The site posed a problem of covering grease without stranding charge. Its helices presented a long stretch of aliphatic and aromatic side chains, interspersed with acids and bases that a binder would have to pair with or leave in water. The target was a winged helix-turn-helix transcriptional regulator from Clostridia, possibly just one domain of it, and the binder was a 65-residue miniprotein with two helices.

Target sequence: MPDIIDIWIHMKAILRSARQIVNSELASLNLTGAEGDIIFHLLSKSGGLSQENLAERLDIGKAAISRTVNSLDVKGYIHRERQADDSRTYCVTLTDTAKDASEKIEHAYKVVYETALQGIGESEFQRFDRLLGKVYKNLNS

Starting binder: NDDDDSSSFSSRSRFRRVMKRAIQVLSQLLIAAAREQGLSDDEIEEIRQDLREFMNFFLMLAMVK

Co-folded model of the target and the binder:
Amino acid sequence: MPDIIDIWIHMKAILRSARQIVNSELASLNLTGAEGDIIFHLLSKSGGLSQENLAERLDIGKAAISRTVNSLDVKGYIHRERQADDSRTYCVTLTDTAKDASEKIEHAYKVVYETALQGIGESEFQRFDRLLGKVYKNLNS
Amino acid sequence: NDDDDSSSFSSRSRFRRVMKRAIQVLSQLLIAAAREQGLSDDEIEEIRQDLREFMNFFLMLAMVK
Repeated sequence: MPDIIDIWIHMKAILRSARQIVNSELASLNLTGAEGDIIFHLLSKSGGLSQENLAERLDIGKAAISRTVNSLDVKGYIHRERQADDSRTYCVTLTDTAKDASEKIEHAYKVVYETALQGIGESEFQRFDRLLGKVYKNLNS
Repeated sequence: NDDDDSSSFSSRSRFRRVMKRAIQVLSQLLIAAAREQGLSDDEIEEIRQDLREFMNFFLMLAMVK
């Protein structure tokens, strides 16, 4: 039985390494990891998202989302507007600059996926999934 | 479930399914083992926080097109 401390240590190391890869790729675009996360969520939402919805999706506080959205606004990656019929809400939408950079931004996250699976064959990954499925059923049966 | 770009999306769709299952299994195993080993409520909350951070980041990767 693996030691819980070893699993927890590996989990934290995996997350740290994955974040470092994304941050390195985004730095060439003059974007922080938090800024890239916001743009990435907006790429699938042509009408934009409220600042509150973005905070929920990223699981960050109101102050953090406000600072990050303001930084993106200054950099020209997003527009932030109060809705005409509800002046208390902000809608955040991507500019053409952000849309033009979309492939590079998506690539940053794809590099993590590709790096993580490097050297792992399809059959190995399927065996890992089956093992997880067995454990899941045992814990929930 | 496949969408529009079957070959490339199929690989990312599999990644999403496996990572979601891994997070579910890890959460259940880590919390259960922590309780059996007698970790404090504060230590268990640290594990929960790490799991939330892990979940949020890797589920976001599942949205890669």

All structures and effects on binding described here came from computer prediction, not laboratory measurement. Each design applied swaps to the best binder so far, called the template, and was compared with it.

## Design 1: positions 14, 56 and 62

With Arg14 to Tyr, Asn56 to Arg and Ala62 to Gly, the predicted association with the target seemed to improve. In the first helix, Arg14 had only grazed the target, whereas Tyr14 lay against its Phe125, Gln126 and Asp129 and hydrogen-bonded to the aspartate. A ring with a hydroxyl plausibly suited this mixed patch. In the second helix, Arg56 improved on a glancing contact by bonding to the backbone of target Leu58, despite the like charge of target Arg19 nearby. Position 62 made no lasting contact either way. Credit could not be divided, and all three swaps entered the template.

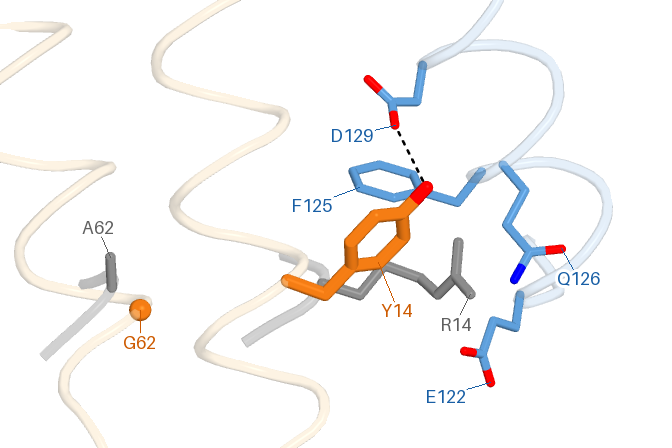
Arg14 to Tyr and Ala62 to Gly are shown with target Glu122, Phe125, Gln126 and Asp129, with old side chains gray, new ones orange and target residues blue. The close-ups each come from a single predicted structure, whose polar contacts are dashed; the text counts only contacts that most of the models share.

## Design 2: positions 22, 57 and 60

In this model, Ala22 to Arg, Phe57 to Leu and Met60 to Leu appeared to leave the binder far worse at binding. No reliable complex emerged, so only the old contacts offered clues. Ala22 had faced target Phe128 and Leu132, an unwelcoming place for a charge. Phe57 had filled a pocket lined by target Leu15, Ala18, Arg19, Val22, Tyr109 and Val112, and Met60 had reached target Asp37, Phe40 and Tyr109. Any of the swaps could have been responsible, and none was kept.

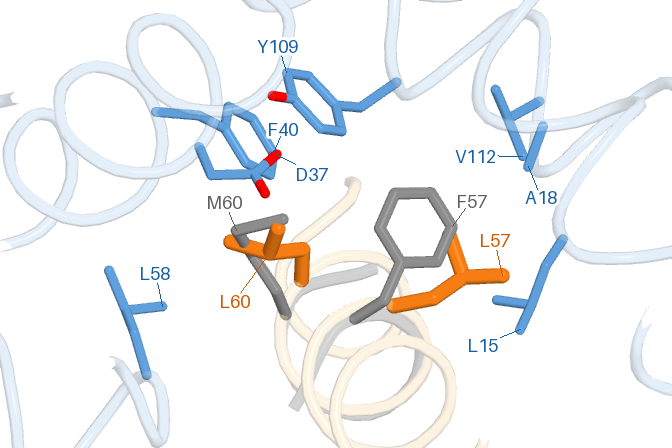
Phe57 to Leu and Met60 to Leu are shown near target Leu15, Ala18, Asp37, Phe40 and Tyr109.

## Design 3: position 24

When Gln24 to Phe was engineered in, the target was predicted to find the binder an essentially unchanged partner. The glutamine had brushed target Tyr136, and the new ring rested against it. The fuller contact brought no clear benefit, perhaps because it lay at the rim of the interface. The template kept Gln24.

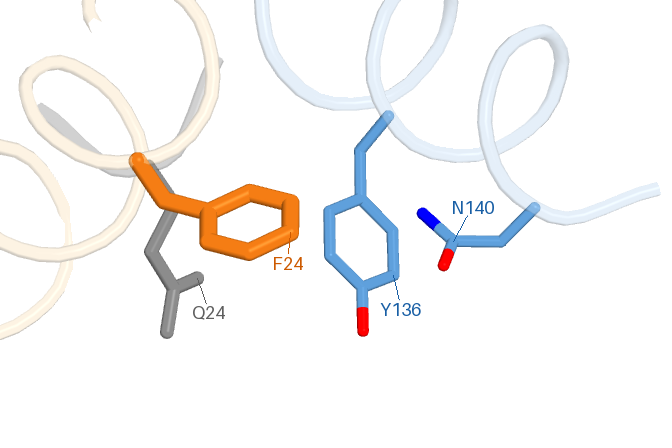
Gln24 to Phe is shown with target Tyr136 and Asn140.

## Design 4: position 53

In the Glu53 to Leu variant, the binder's computed hold on the target was weaker. Glu53 had touched target Leu15, but the leucine met target Asp59 instead. Binder Arg56 also left target Leu58 and bonded to the backbone of target Glu56. Placing grease beside an acid, and removing a negative charge near target Arg19, may both have hurt. Glu53 stayed.

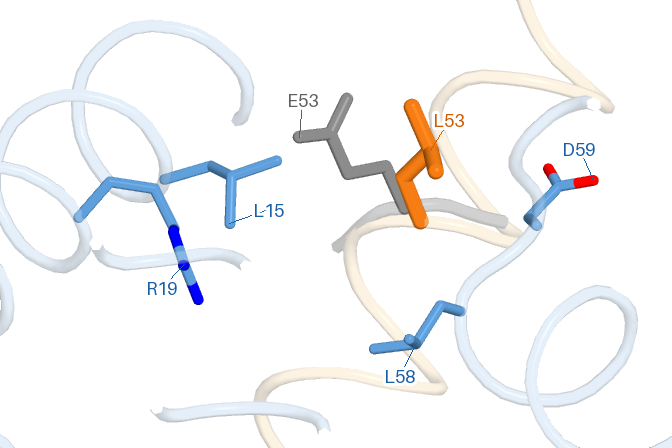
Glu53 to Leu is shown with target Leu15, Arg19, Leu58 and Asp59.

## Design 5: position 64

When Val64 to Gln was modeled, the stability of the complex was about the same. Val64, in the binder's tail, had leaned on target Phe40, Tyr109 and Lys110, while the glutamine found no lasting partner. Those contacts apparently contributed little. The template was unchanged.

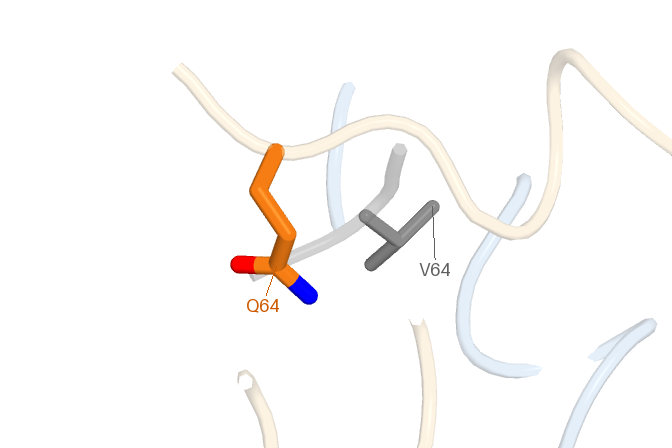
Val64 to Gln is shown with the old binder laid onto the new pose and no target residue near enough to draw.

## Design 6: positions 18, 21 and 65

With Val18 to Phe, Arg21 to Lys and Lys65 to Phe, the predicted association deteriorated sharply, leaving no trustworthy arrangement. Val18 had nestled against target Phe125, Phe128 and Asp129, where a ring may not have fitted. Arg21 had formed a salt bridge with target Asp129 while lying along Leu132 and Gly133, a geometry that the shorter lysine might not reproduce. Lys65 had only skimmed target Lys110. All three swaps were dropped.

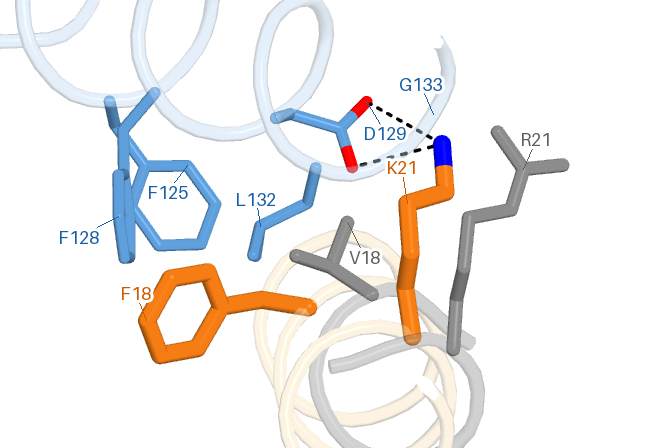
Val18 to Phe and Arg21 to Lys are shown with target Phe125, Phe128, Asp129, Leu132 and Gly133.

## Design 7: position 61

In this model, Leu61 to Val appeared to leave the binder better at binding. Valine preserved the contacts with target Tyr109 and Val112 and added Tyr113. Meanwhile, binder Phe58 reached target Ala18, and binder Met60 reached target His41. The smaller side chain probably let the second helix settle closer. This design became the template.

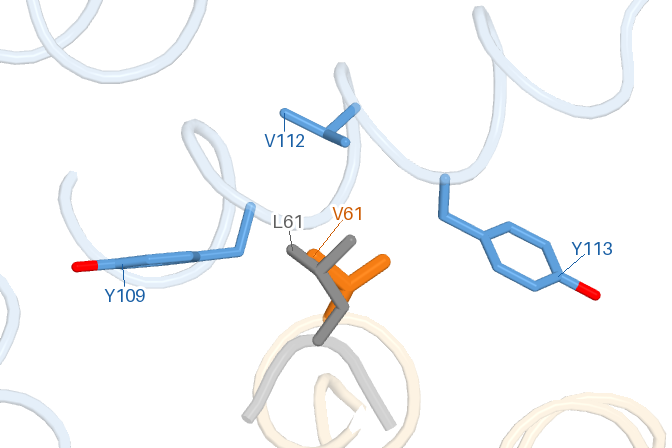
Leu61 to Val is shown with target Tyr109, Val112 and Tyr113.

## Design 8: positions 11, 15, 28 and 57

Given Ser11 to Met, Phe15 to Met, Gln28 to Asp and Phe57 to Asp, the binder was predicted to be a far looser partner, with no dependable placement. Ser11 had hardly met the target, but Phe15 had contacted its Tyr113, Leu117 and Phe125, and Gln28 its Leu139. Putting a carboxylate into the largely nonpolar pocket of Phe57 was a likely culprit, though not isolated. The template stood.

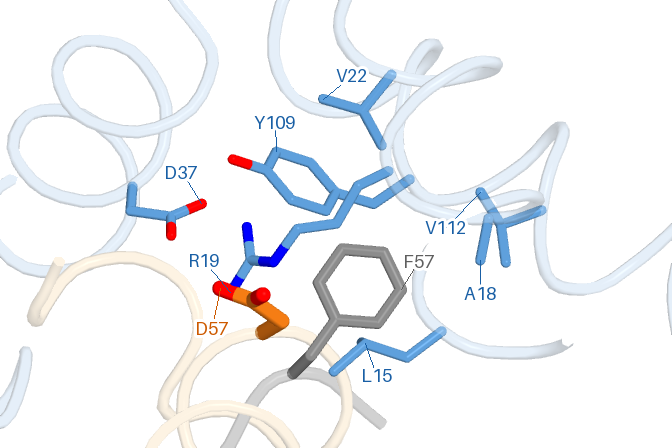
Phe57 to Asp is shown with the variant laid onto the earlier pose, among target Leu15, Ala18, Arg19, Val22, Tyr109 and Val112.

## Design 9: position 57

In the Phe57 to Ala variant, the computed hold was far weaker, and no credible complex formed. The ring had bridged two target helices, with Leu15, Ala18, Arg19 and Val22 on one and Tyr109 and Val112 on the other. A methyl group could not span that space. This lone swap marked Phe57 as an anchor and suggested that its loss also mattered in designs 2 and 8. Phe57 stayed.

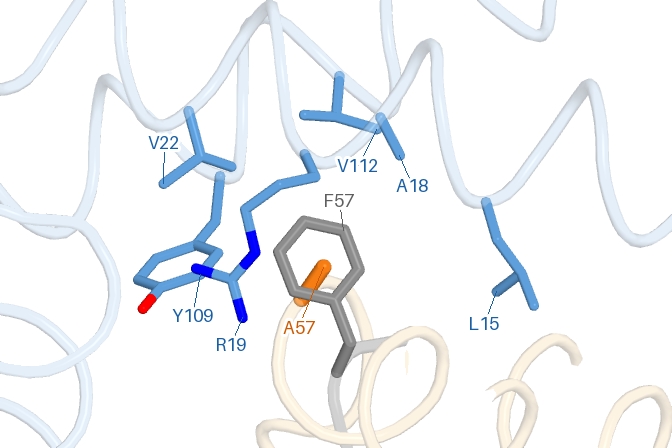
Phe57 to Ala is shown with target Leu15, Ala18, Arg19, Val22, Tyr109 and Val112.

## Design 10: positions 14, 50 and 54

When Tyr14 to Lys, Asp50 to Gly and Phe54 to Val were modeled, the complex was greatly destabilized. Lys14 formed a salt bridge with target Glu122 but gave up the tyrosine's contacts. Gly50 almost lost touch with target Trp8, and Val54 kept target Leu15 while releasing Met11 and Ile14. Even with another new salt bridge, from binder Arg17 to target Asp129, charge pairing apparently could not repay the lost packing. Nothing was kept.

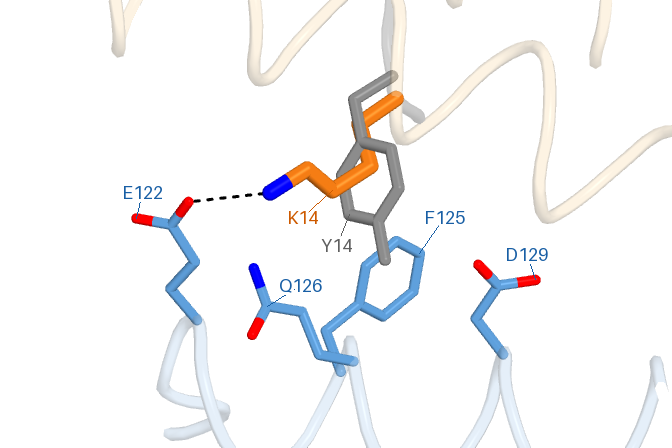
Tyr14 to Lys is shown with target Glu122, Phe125, Gln126 and Asp129.

## Design 11: positions 22, 50 and 54

With Ala22 to Val, Asp50 to Arg and Phe54 to Trp, the predicted association deteriorated severely, and no convincing pose remained. Ala22 had touched target Leu132, Asp50 target Trp8, and Phe54 target Met11, Ile14 and Leu15. Every swap added bulk, so crowding was plausible, and Arg50 may also have been repelled by target Lys12. The template was retained.

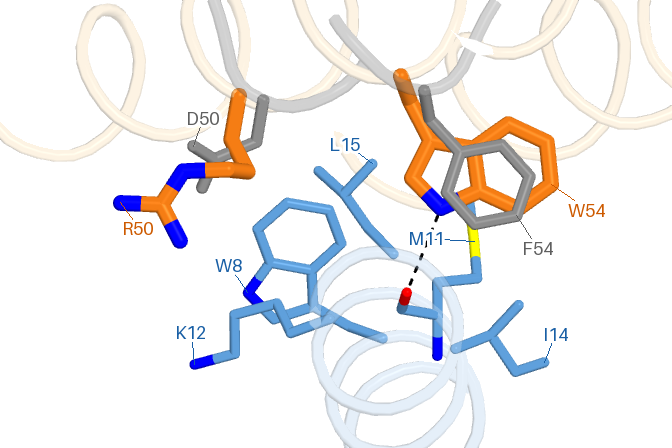
Phe54 to Trp and Asp50 to Arg are shown with target Trp8, Met11, Lys12, Ile14 and Leu15.

## Design 12: positions 12, 56, 57 and 61

In this model, Arg12 to His, Arg56 to Ile, Phe57 to Val and Val61 to Trp appeared to leave the binder far worse at binding, without a reliable position. Arg12 had rested on target Tyr113, and Arg56 had paired with target Asp37, which isoleucine could not do. The anchor at 57 shrank again, while a large ring arrived at 61, where a smaller residue had helped. The causes were inseparable, and all four swaps were discarded.

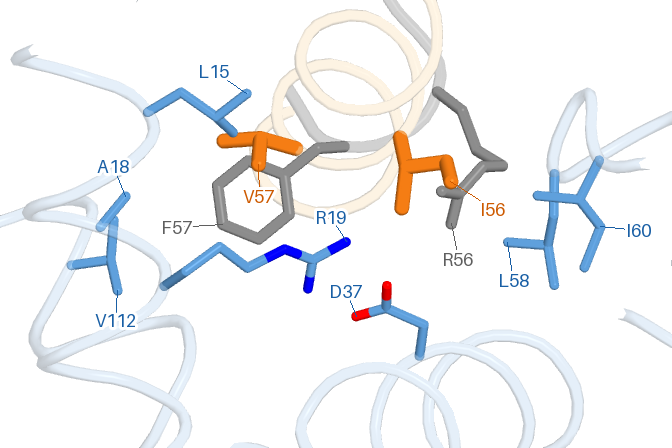
Phe57 to Val and Arg56 to Ile are shown near target Leu15, Ala18, Arg19, Asp37, Leu58 and Val112.

## Design 13: positions 11, 30 and 64

Once Ser11 to Arg, Leu30 to Pro and Val64 to Ala were introduced, the target was expected to find the binder a looser partner. Position 11 still only grazed target Tyr113. Pro30 kept target Ile4 but lost Ile5 and Trp8, and Ala64 kept only target Phe40. Since position 64 had tolerated losing its contacts before, suspicion fell on proline, which also tends to disrupt helices. The template remained design 7.

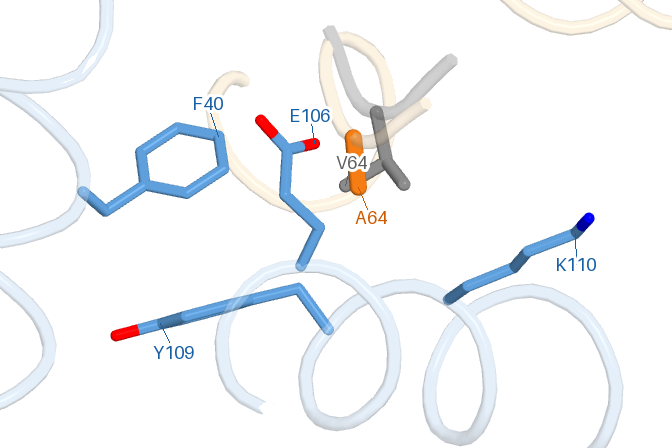
Val64 to Ala is shown with target Phe40, Glu106, Tyr109 and Lys110.

## Design 14: positions 22, 28, 39 and 42

In the variant with Ala22 to Leu, Gln28 to Lys, Leu39 to Trp and Asp42 to Ala, the computed hold was stronger. Leu22 reached target Phe128 as well as Leu132, showing that this position could accept more bulk. Lys28 kept the contact with target Leu139 and added a hydrogen bond to Asn140. Trp39, in the loop between the helices, met target Ile5, where leucine had made no lasting contact. Position 42 stayed off the interface. The gain belonged to the set, which entered the template whole.

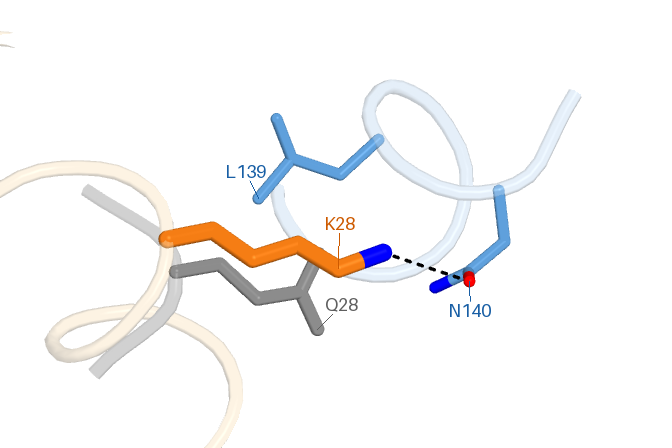
Gln28 to Lys is shown with target Leu139 and Asn140.

## Design 15: position 60

When Met60 to Tyr was modeled, the complex was strongly destabilized. Methionine had fitted against target Asp37, Phe40 and His41, whereas tyrosine merely brushed target Phe40 and Arg57. A rigid ring probably could not follow the contour that the flexible chain had traced. Met60 stayed.

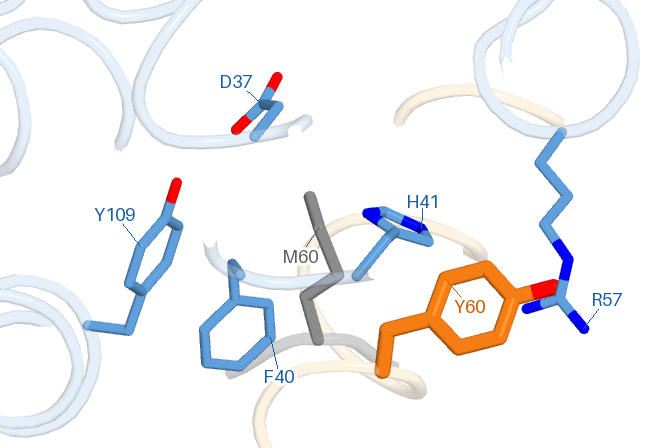
Met60 to Tyr is shown with target Asp37, Phe40, His41, Arg57 and Tyr109.

## Design 16: position 65

With Lys65 to Arg, the predicted association seemed to hold. Both versions of this terminal residue only skimmed target Lys110, so exchanging one positive charge for another altered little. The template kept Lys65.

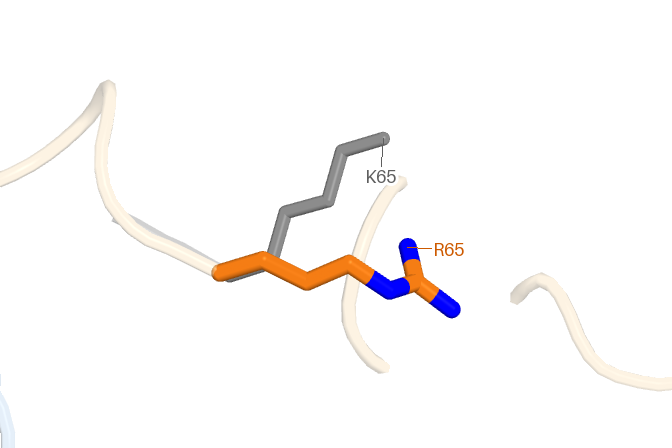
Lys65 to Arg is shown with no target residue near enough to draw.

## What the predictions favored

Design 14 was the best overall, with a confidently modeled interface and far better predicted binding than the start. It carried Arg14 to Tyr, Ala22 to Leu, Gln28 to Lys, Leu39 to Trp, Asp42 to Ala, Asn56 to Arg, Leu61 to Val and Ala62 to Gly.

Final binder: NDDDDSSSFSSRSYFRRVMKRLIQVLSKLLIAAAREQGWSDAEIEEIRQDLREFMRFFLMVGMVK

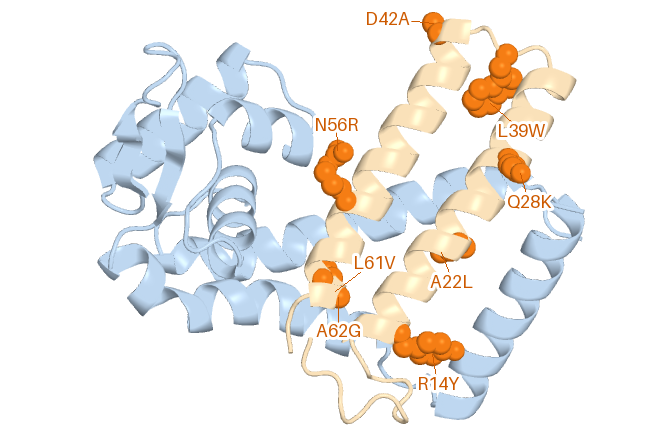
The final complex is shown with the target pale blue, the binder pale orange and side chains that differ from the start as orange spheres.

The predictions favored a closely fitted hydrophobic face with polar partners along its edges. Single swaps gave the clearest evidence, all on the binder's second helix: a large ring at 57, flexible methionine at 60, compact valine at 61 and glutamate rather than leucine at 53.

Combined swaps and contacts supported binder Phe15, Val18 and Leu22 along the target surface from Tyr113 to Leu132, and binder Leu30, Trp39 and Phe54 along that from Ile4 to Leu15. They also supported binder Tyr14 and Arg21 at target Asp129, Lys28 at target Asn140, and Arg56 near target Asp59. Binder positions 24, 64 and 65 tolerated the lone swaps tried there.

The changes to avoid were shrinking Phe57, putting tyrosine at 60 and, less certainly, placing proline in the first helix or trading buried rings for salt bridges.